Reading a nanobody interface with the toxin RelE

An arginine stands on a helix of the addiction module toxin RelE, among lysines and hydrophobic side chains, at the site where a nanobody is modelled to bind. All structures and binding effects here come from computation rather than measurement.

The target sequence is: MKYKIKFKKSVIRDLRKITKPEVEKLLKQITQNLPSETKRCPKLKDRFKGLRKYRIGNYRIIFVLLENTVLITRISHRKDIYKKL

The starting nanobody is: QVQLQESGGGLVQPGGSLRLSCAASGSTSNILAIGWYRQAPGKQRELVAAIVSGILIMYADSVKGRFTISRDNAKNTVYLQMNSLKPEDTAVYYCTAELYRSDPEYWGQGTQVTVSS

Numbering runs sequentially along each chain, not by an antibody scheme. That arginine is the target's Arg16, and it faces the nanobody's CDR3 loop. CDR1 lies beside the target's Ile12, Leu15 and Lys20, while CDR2 reaches Phe7, Ile12 and the helix bearing Glu24, Leu27 and Lys28. Each variant carries one nanobody mutation and is compared with the parent, the best design so far.

Problem. Compared with the parent, does valine 52 to methionine improve predicted binding?

Solution. No, predicted binding declines. In CDR2, Val52 rests against the target's Ile12. Methionine also reaches Phe7, Val11 and Leu15, and new contacts appear elsewhere, but the binder's Ile55 loses its hold on the target's Glu24, Leu27 and Lys28. The longer side chain may push the loop off that helix.

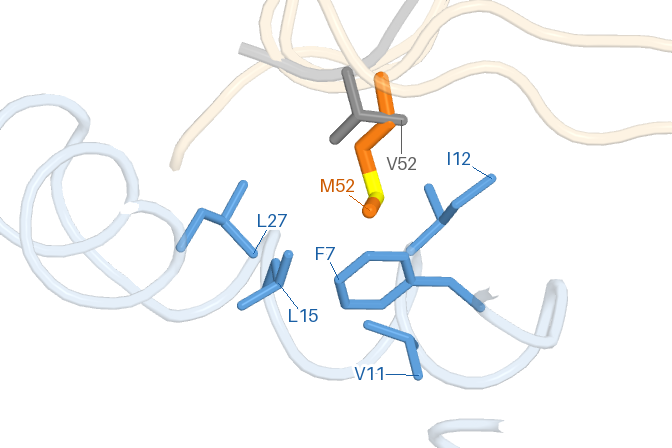
Valine 52 to methionine, with the old side chain gray, the new one orange, and the target's Phe7, Val11, Ile12, Leu15 and Leu27 blue. Dashes in these pictures mark polar contacts in a single prediction; the text follows the consensus of the predictions, so the two can differ.

Problem. Assess whether aspartate 103 to asparagine is likely to gain or lose affinity.

Solution. Likely neither; predicted affinity holds. Asp103 in CDR3 only grazes the target's Arg16, while asparagine hydrogen-bonds to it. The acid forms no salt bridge in the parent, so its charge seems dispensable.

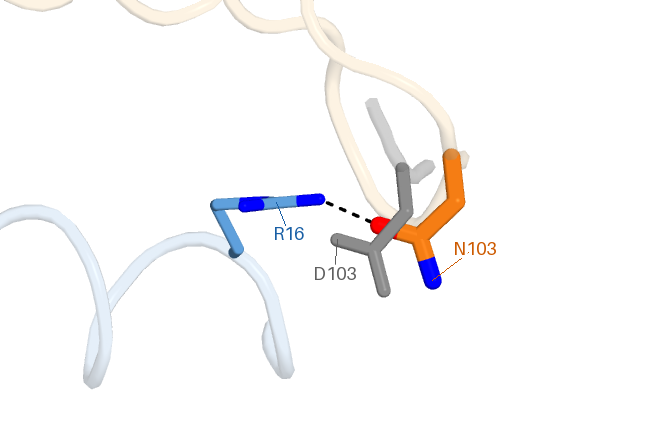
Aspartate 103 to asparagine, with the target's Arg16.

Problem. Is leucine 32 to tyrosine tolerated without loss of predicted affinity?

Solution. Yes, with modelled affinity about unchanged. Leu32 in CDR1 lies against the target's Leu15 and Arg16. Tyrosine keeps both, adds Ile12 and Val23, and hydrogen-bonds to the Ile12 backbone. The binder's backbone also gains bonds to Arg16. However, its Ala33 leaves Ile12, Met58 leaves Phe7, and Asp61 loses a salt bridge to the target's Lys6, so gains and losses may cancel.

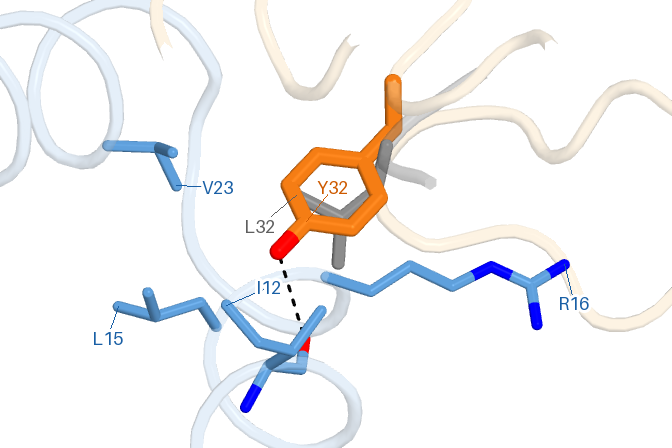
Leucine 32 to tyrosine, with the target's Ile12, Leu15, Arg16 and Val23.

Problem. Is aspartate 103 to serine neutral for predicted binding?

Solution. Yes, it is computed to be neutral. A marginal contact with the target's Arg16 becomes a hydrogen bond from the binder's backbone. As with asparagine, neither the lost charge nor the added bond appears to matter much.

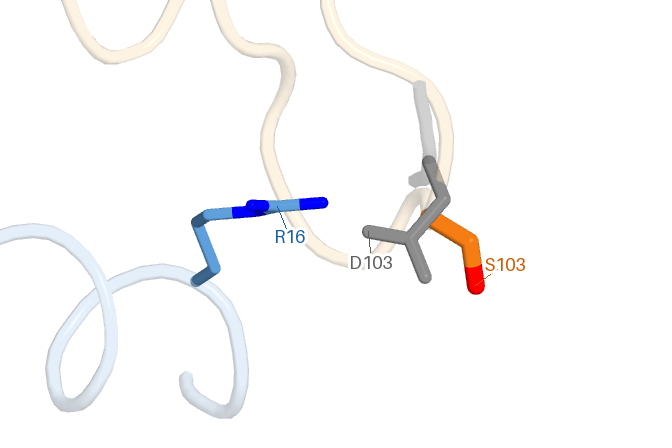
Aspartate 103 to serine, with the target's Arg16.

Problem. Determine whether serine 102 to leucine retains, exceeds or falls short of the parent's predicted binding.

Solution. It falls short in the prediction. The backbone of Ser102 hydrogen-bonds to the target's Arg16, which leucine merely brushes. The binder's Leu99 gains a backbone bond to Arg16, but Glu98 loses its salt bridge there, and Arg101 no longer lies against the target's Lys17 and Ile18. A bulky, greasy residue probably unsettles this polar stretch of CDR3.

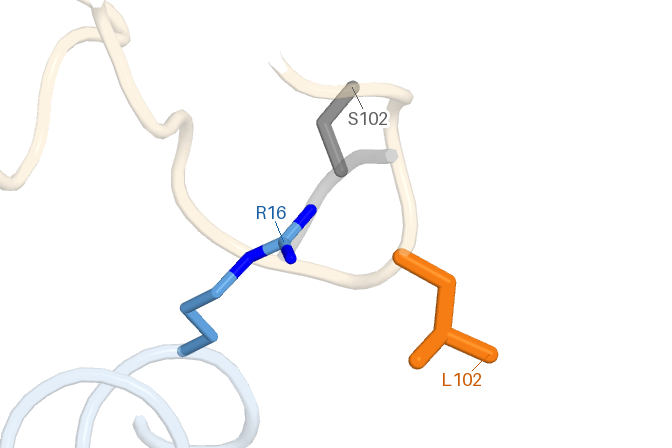
Serine 102 to leucine, with the target's Arg16.

Problem. Does serine 53 to tyrosine improve on the parent's predicted binding?

Solution. No, predicted binding drops sharply. Ser53 in CDR2 skims the target's Val23, Glu24 and Leu27. With tyrosine, the complex cannot be placed reliably. The ring may lack room beside the helix, though no dependable contacts are available to confirm it.

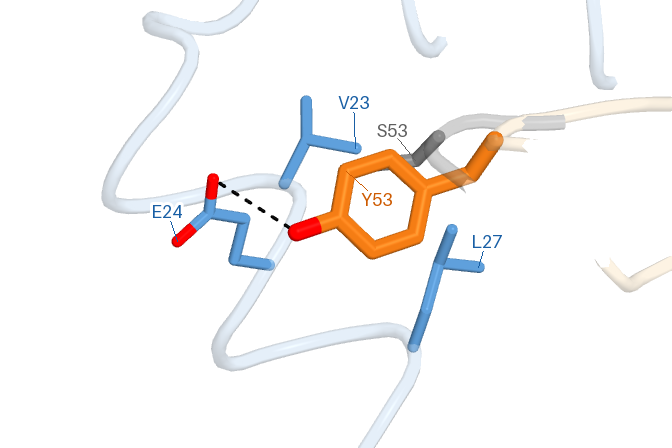
Serine 53 to tyrosine, with the target's Val23, Glu24 and Leu27.

Problem. Assess whether serine 53 to aspartate is likely to gain or lose affinity.

Solution. It is predicted to lose affinity, and again the binding geometry is uncertain. Aspartate would put a negative charge near the target's Glu24 and the hydrophobic Val23 and Leu27. Together with tyrosine, this suggests a position suited to something small and uncharged.

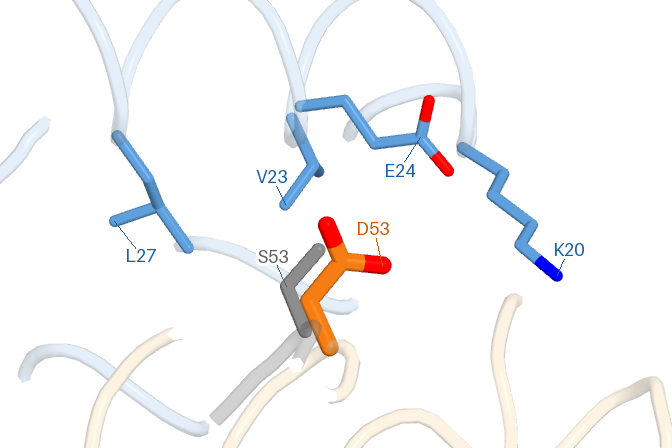
Serine 53 to aspartate, with the target's Lys20, Val23, Glu24 and Leu27.

Problem. Is proline 104 to alanine tolerated without loss of predicted affinity?

Solution. Yes, and predicted affinity even improves. Neither residue keeps a lasting contact with the target, but the neighboring Glu105 in CDR3 now forms a salt bridge with the target's Arg16. Removing proline's ring plausibly frees the backbone to bring that acid into reach. This variant becomes the parent.

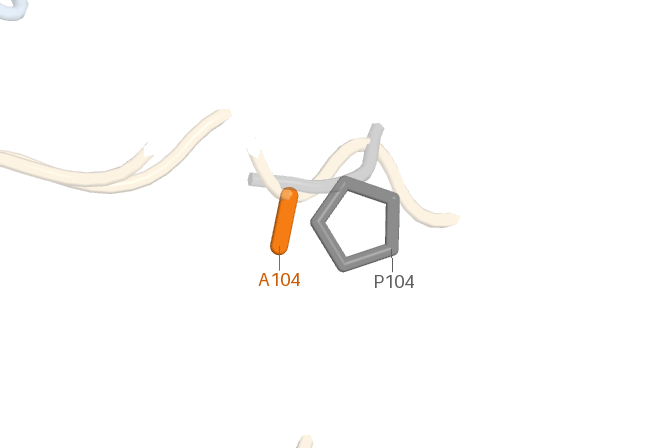
Proline 104 to alanine, with no target residue near enough to draw.

Problem. Is isoleucine 55 to glutamine neutral for predicted binding?

Solution. Yes, neutral in the model. Ile55 in CDR2 spans the target's Glu24, Leu27 and Lys28, whereas glutamine keeps only Leu27. The other contacts thus seem expendable, so their loss may not fully explain the earlier methionine 52 result.

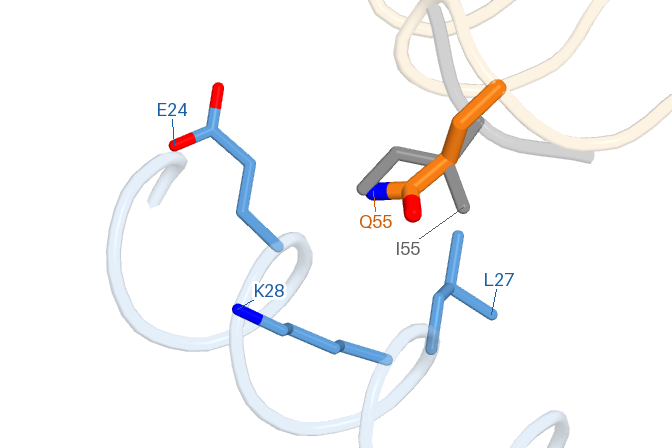
Isoleucine 55 to glutamine, with the target's Glu24, Leu27 and Lys28.

Problem. Determine whether leucine 99 to phenylalanine retains, exceeds or falls short of the parent's predicted binding.

Solution. It retains the predicted binding. Both side chains at this CDR3 position make only glancing contact with the target's Arg16, so the ring apparently finds no new surface to cover.

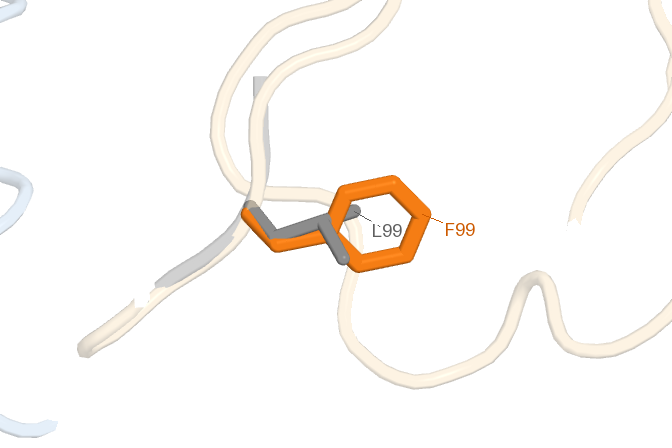
Leucine 99 to phenylalanine, with no target residue near enough to draw.

Problem. Compared with the parent, does tyrosine 100 to threonine improve predicted binding?

Solution. No, predicted binding falls steeply. Tyr100 in CDR3 covers the target's Lys20 and Val23. Threonine keeps Lys20 and hydrogen-bonds to the Ile18 backbone but gives up Val23, while the binder's Arg101 stops leaning on Lys17. The binder's Leu32 picks up Val23, and its Ile31 and Ala104 gain backbone bonds. These additions apparently cannot replace a broad ring lying over the valine and the lysine's hydrocarbon stem.

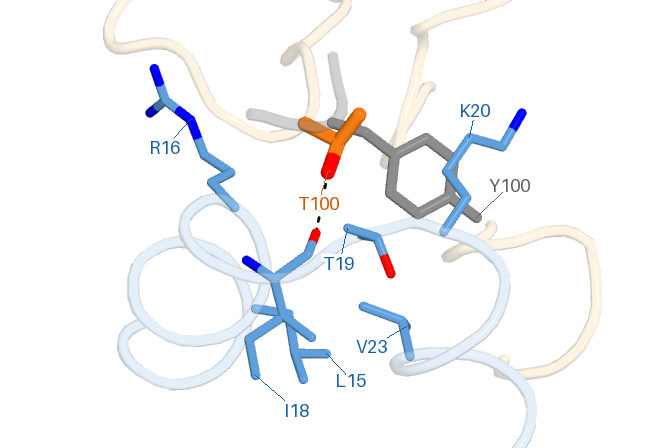
Tyrosine 100 to threonine, with the target's Leu15, Arg16, Ile18, Thr19, Lys20 and Val23.

Problem. Assess whether glutamate 105 to aspartate is likely to gain or lose affinity.

Solution. Likely neither; computed affinity holds. The shorter acid preserves the salt bridge to the target's Arg16. The binder's Ala104 gains a backbone bond to that arginine, while Arg101 slips from the target's Thr19. Either length of acid seems to serve.

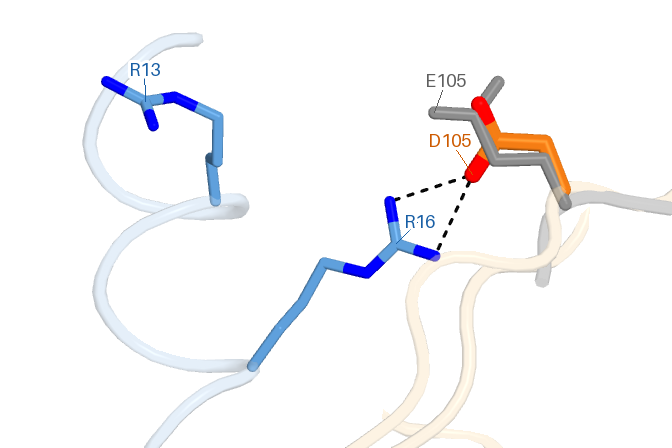
Glutamate 105 to aspartate, with the target's Arg13 and Arg16.

Problem. Is valine 52 to threonine tolerated without loss of predicted affinity?

Solution. No, much predicted affinity is lost. Threonine abandons valine's contact with the target's Ile12 and only grazes Leu27. The binder's Ile55 also leaves Lys28, and Glu105 loses its bridge to Arg16. Threonine is nearly valine's shape, so the likely cause is a hydroxyl in hydrophobic surroundings. With methionine also disfavored, the position seems to need both compactness and a nonpolar surface.

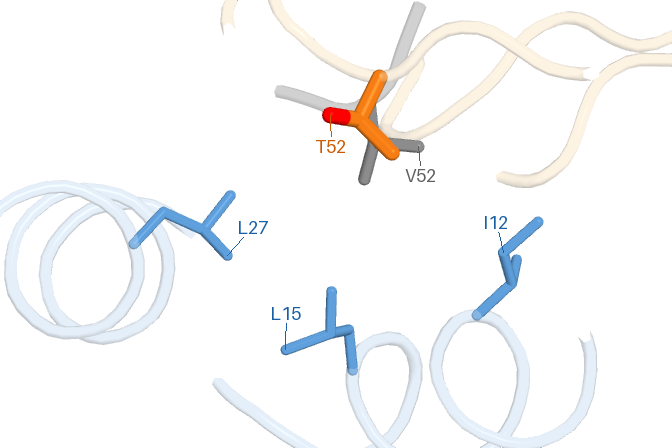
Valine 52 to threonine, with the target's Ile12, Leu15 and Leu27.

Problem. Is alanine 104 to serine neutral for predicted binding?

Solution. Yes, it is predicted to be neutral. Alanine has no persistent target contact, and serine just brushes the target's Arg16. This fits the idea that the earlier gain comes from removing proline rather than from alanine itself.

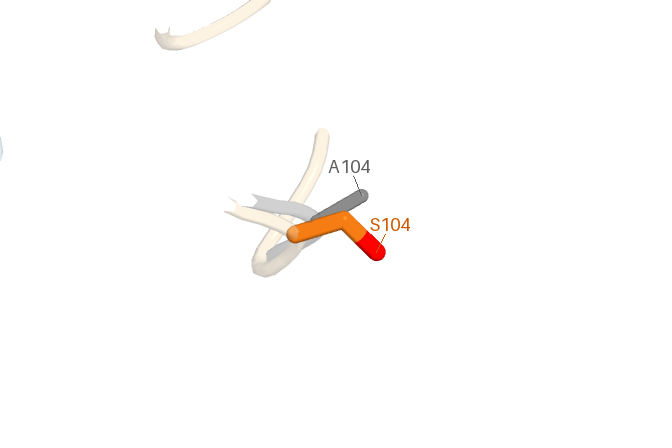
Alanine 104 to serine, with no target residue near enough to draw.

Problem. Determine whether leucine 99 to glycine retains, exceeds or falls short of the parent's predicted binding.

Solution. It falls short in the model. Both residues have only slight contact with the target's Arg16, so contacts do not explain the loss. Since phenylalanine is tolerated, a substantial side chain may support CDR3, which glycine would leave more flexible.

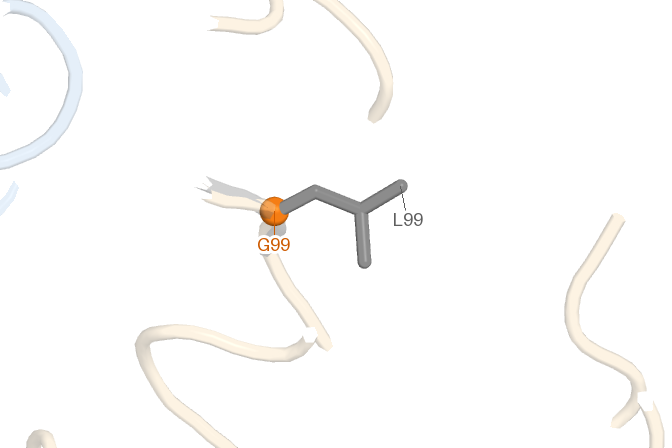
Leucine 99 to glycine, with no target residue near enough to draw.

Problem. Does leucine 32 to isoleucine improve on the parent's predicted binding?

Solution. No, predicted binding declines. Isoleucine keeps the target's Leu15 and Arg16 and even adds Val23, so the contacts offer no explanation. Branching next to the backbone, which neither leucine nor the tolerated tyrosine has, may sit poorly in CDR1.

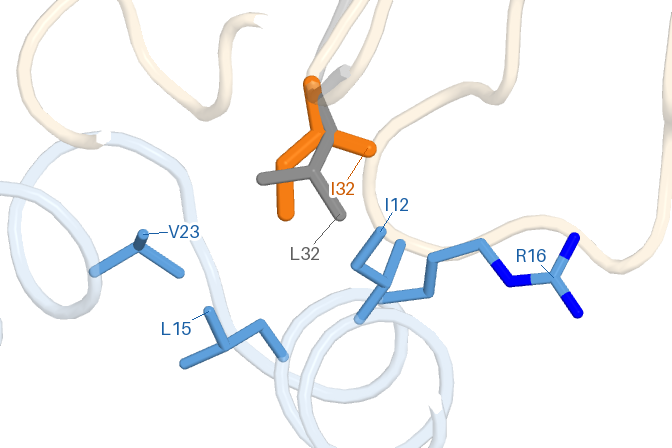
Leucine 32 to isoleucine, with the target's Ile12, Leu15, Arg16 and Val23.

Problem. Assess whether leucine 56 to valine is likely to gain or lose affinity.

Solution. It is predicted to gain affinity. Leu56 in CDR2 touches the target's Phe7, while valine meets both Phe7 and Leu27. The shorter side chain may let the loop settle closer to this hydrophobic patch. The gain comes even though the binder's Lys64 now approaches the like-charged Lys4 of the target. This variant becomes the parent.

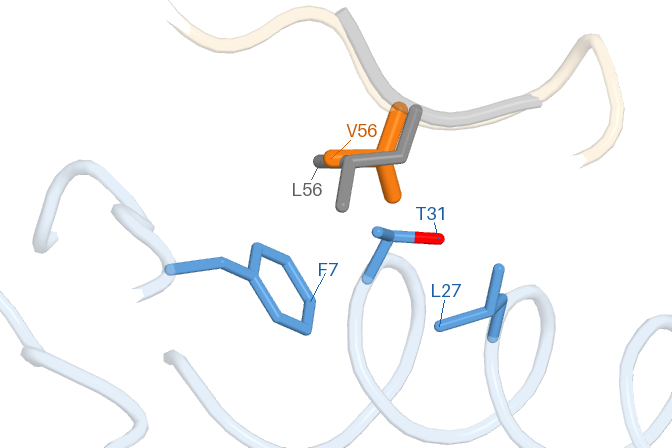
Leucine 56 to valine, with the target's Phe7, Leu27 and Thr31.

Problem. In this new parent, is serine 53 to tyrosine tolerated without loss of predicted affinity?

Solution. No, predicted affinity again drops sharply. Serine's light contact with the target's Val23, Glu24 and Leu27 gives way to a complex with no trustworthy arrangement. The mutations at positions 56 and 104 apparently open no room for the ring.

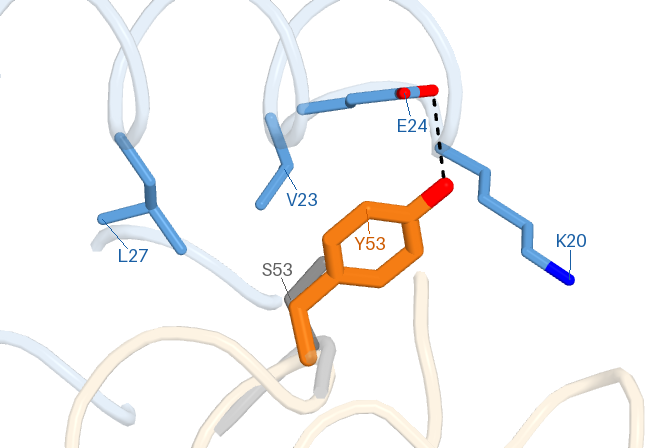
Serine 53 to tyrosine, with the target's Lys20, Val23, Glu24 and Leu27.

Problem. Is serine 29 to aspartate neutral for predicted binding?

Solution. Yes, neutral as computed. Both residues at this CDR1 position hydrogen-bond to the target's Lys20 through their backbone, which probably makes the side chain unimportant. The added acid forms no salt bridge.

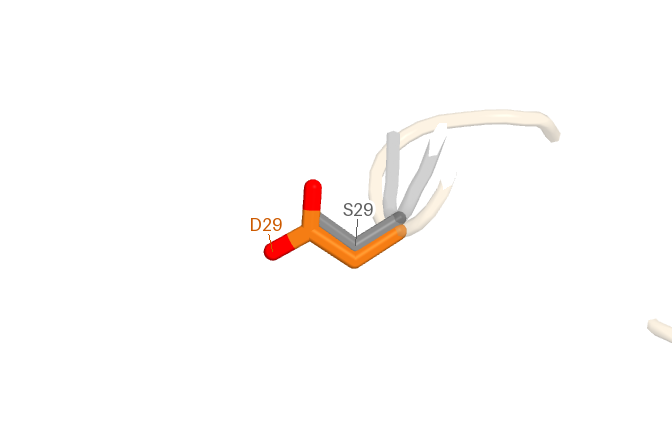
Serine 29 to aspartate, with no target residue near enough to draw.

The best design carries proline 104 to alanine and leucine 56 to valine. Its predicted binding is far better than that of the start, with moderate confidence in the modelled interface.

Its sequence is: QVQLQESGGGLVQPGGSLRLSCAASGSTSNILAIGWYRQAPGKQRELVAAIVSGIVIMYADSVKGRFTISRDNAKNTVYLQMNSLKPEDTAVYYCTAELYRSDAEYWGQGTQVTVSS

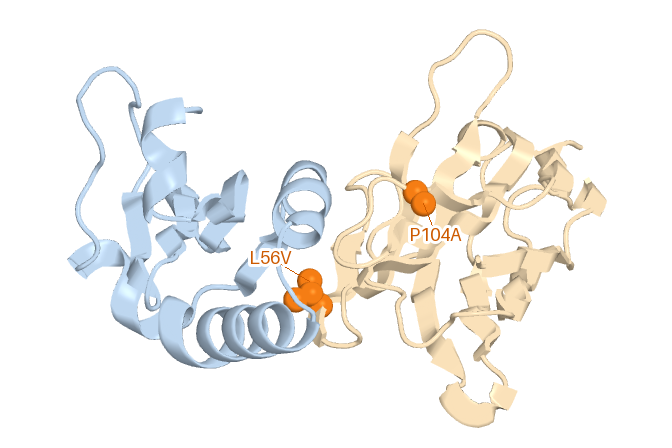
The whole final complex, with the target pale blue, the nanobody pale orange, and side chains that differ from the start as orange spheres.

The predictions favor compact hydrophobic side chains against the target's Phe7, Ile12 and Leu27, especially valines at nanobody positions 52 and 56, alongside Ala33 and Met58. They favor leucine or tyrosine at 32, over the target's Leu15 and Arg16, and the ring of Tyr100 across its Lys20 and Val23.

Around the target's Arg16, the modelled interface rests on the binder's Glu98 and either acid at 105, with Arg101 hydrogen-bonding to the target's backbone. Small residues suit 102 and 104, and a large hydrophobic one suits 99. Positions 29, 55 and 103 accept the polar replacements tried.

The predictions disfavor longer or polar side chains at 52, bulk or negative charge at 53, isoleucine at 32, glycine at 99, threonine at 100, leucine at 102 and proline at 104. Extra contacts alone are a poor guide, since several variants add them and still lose predicted affinity.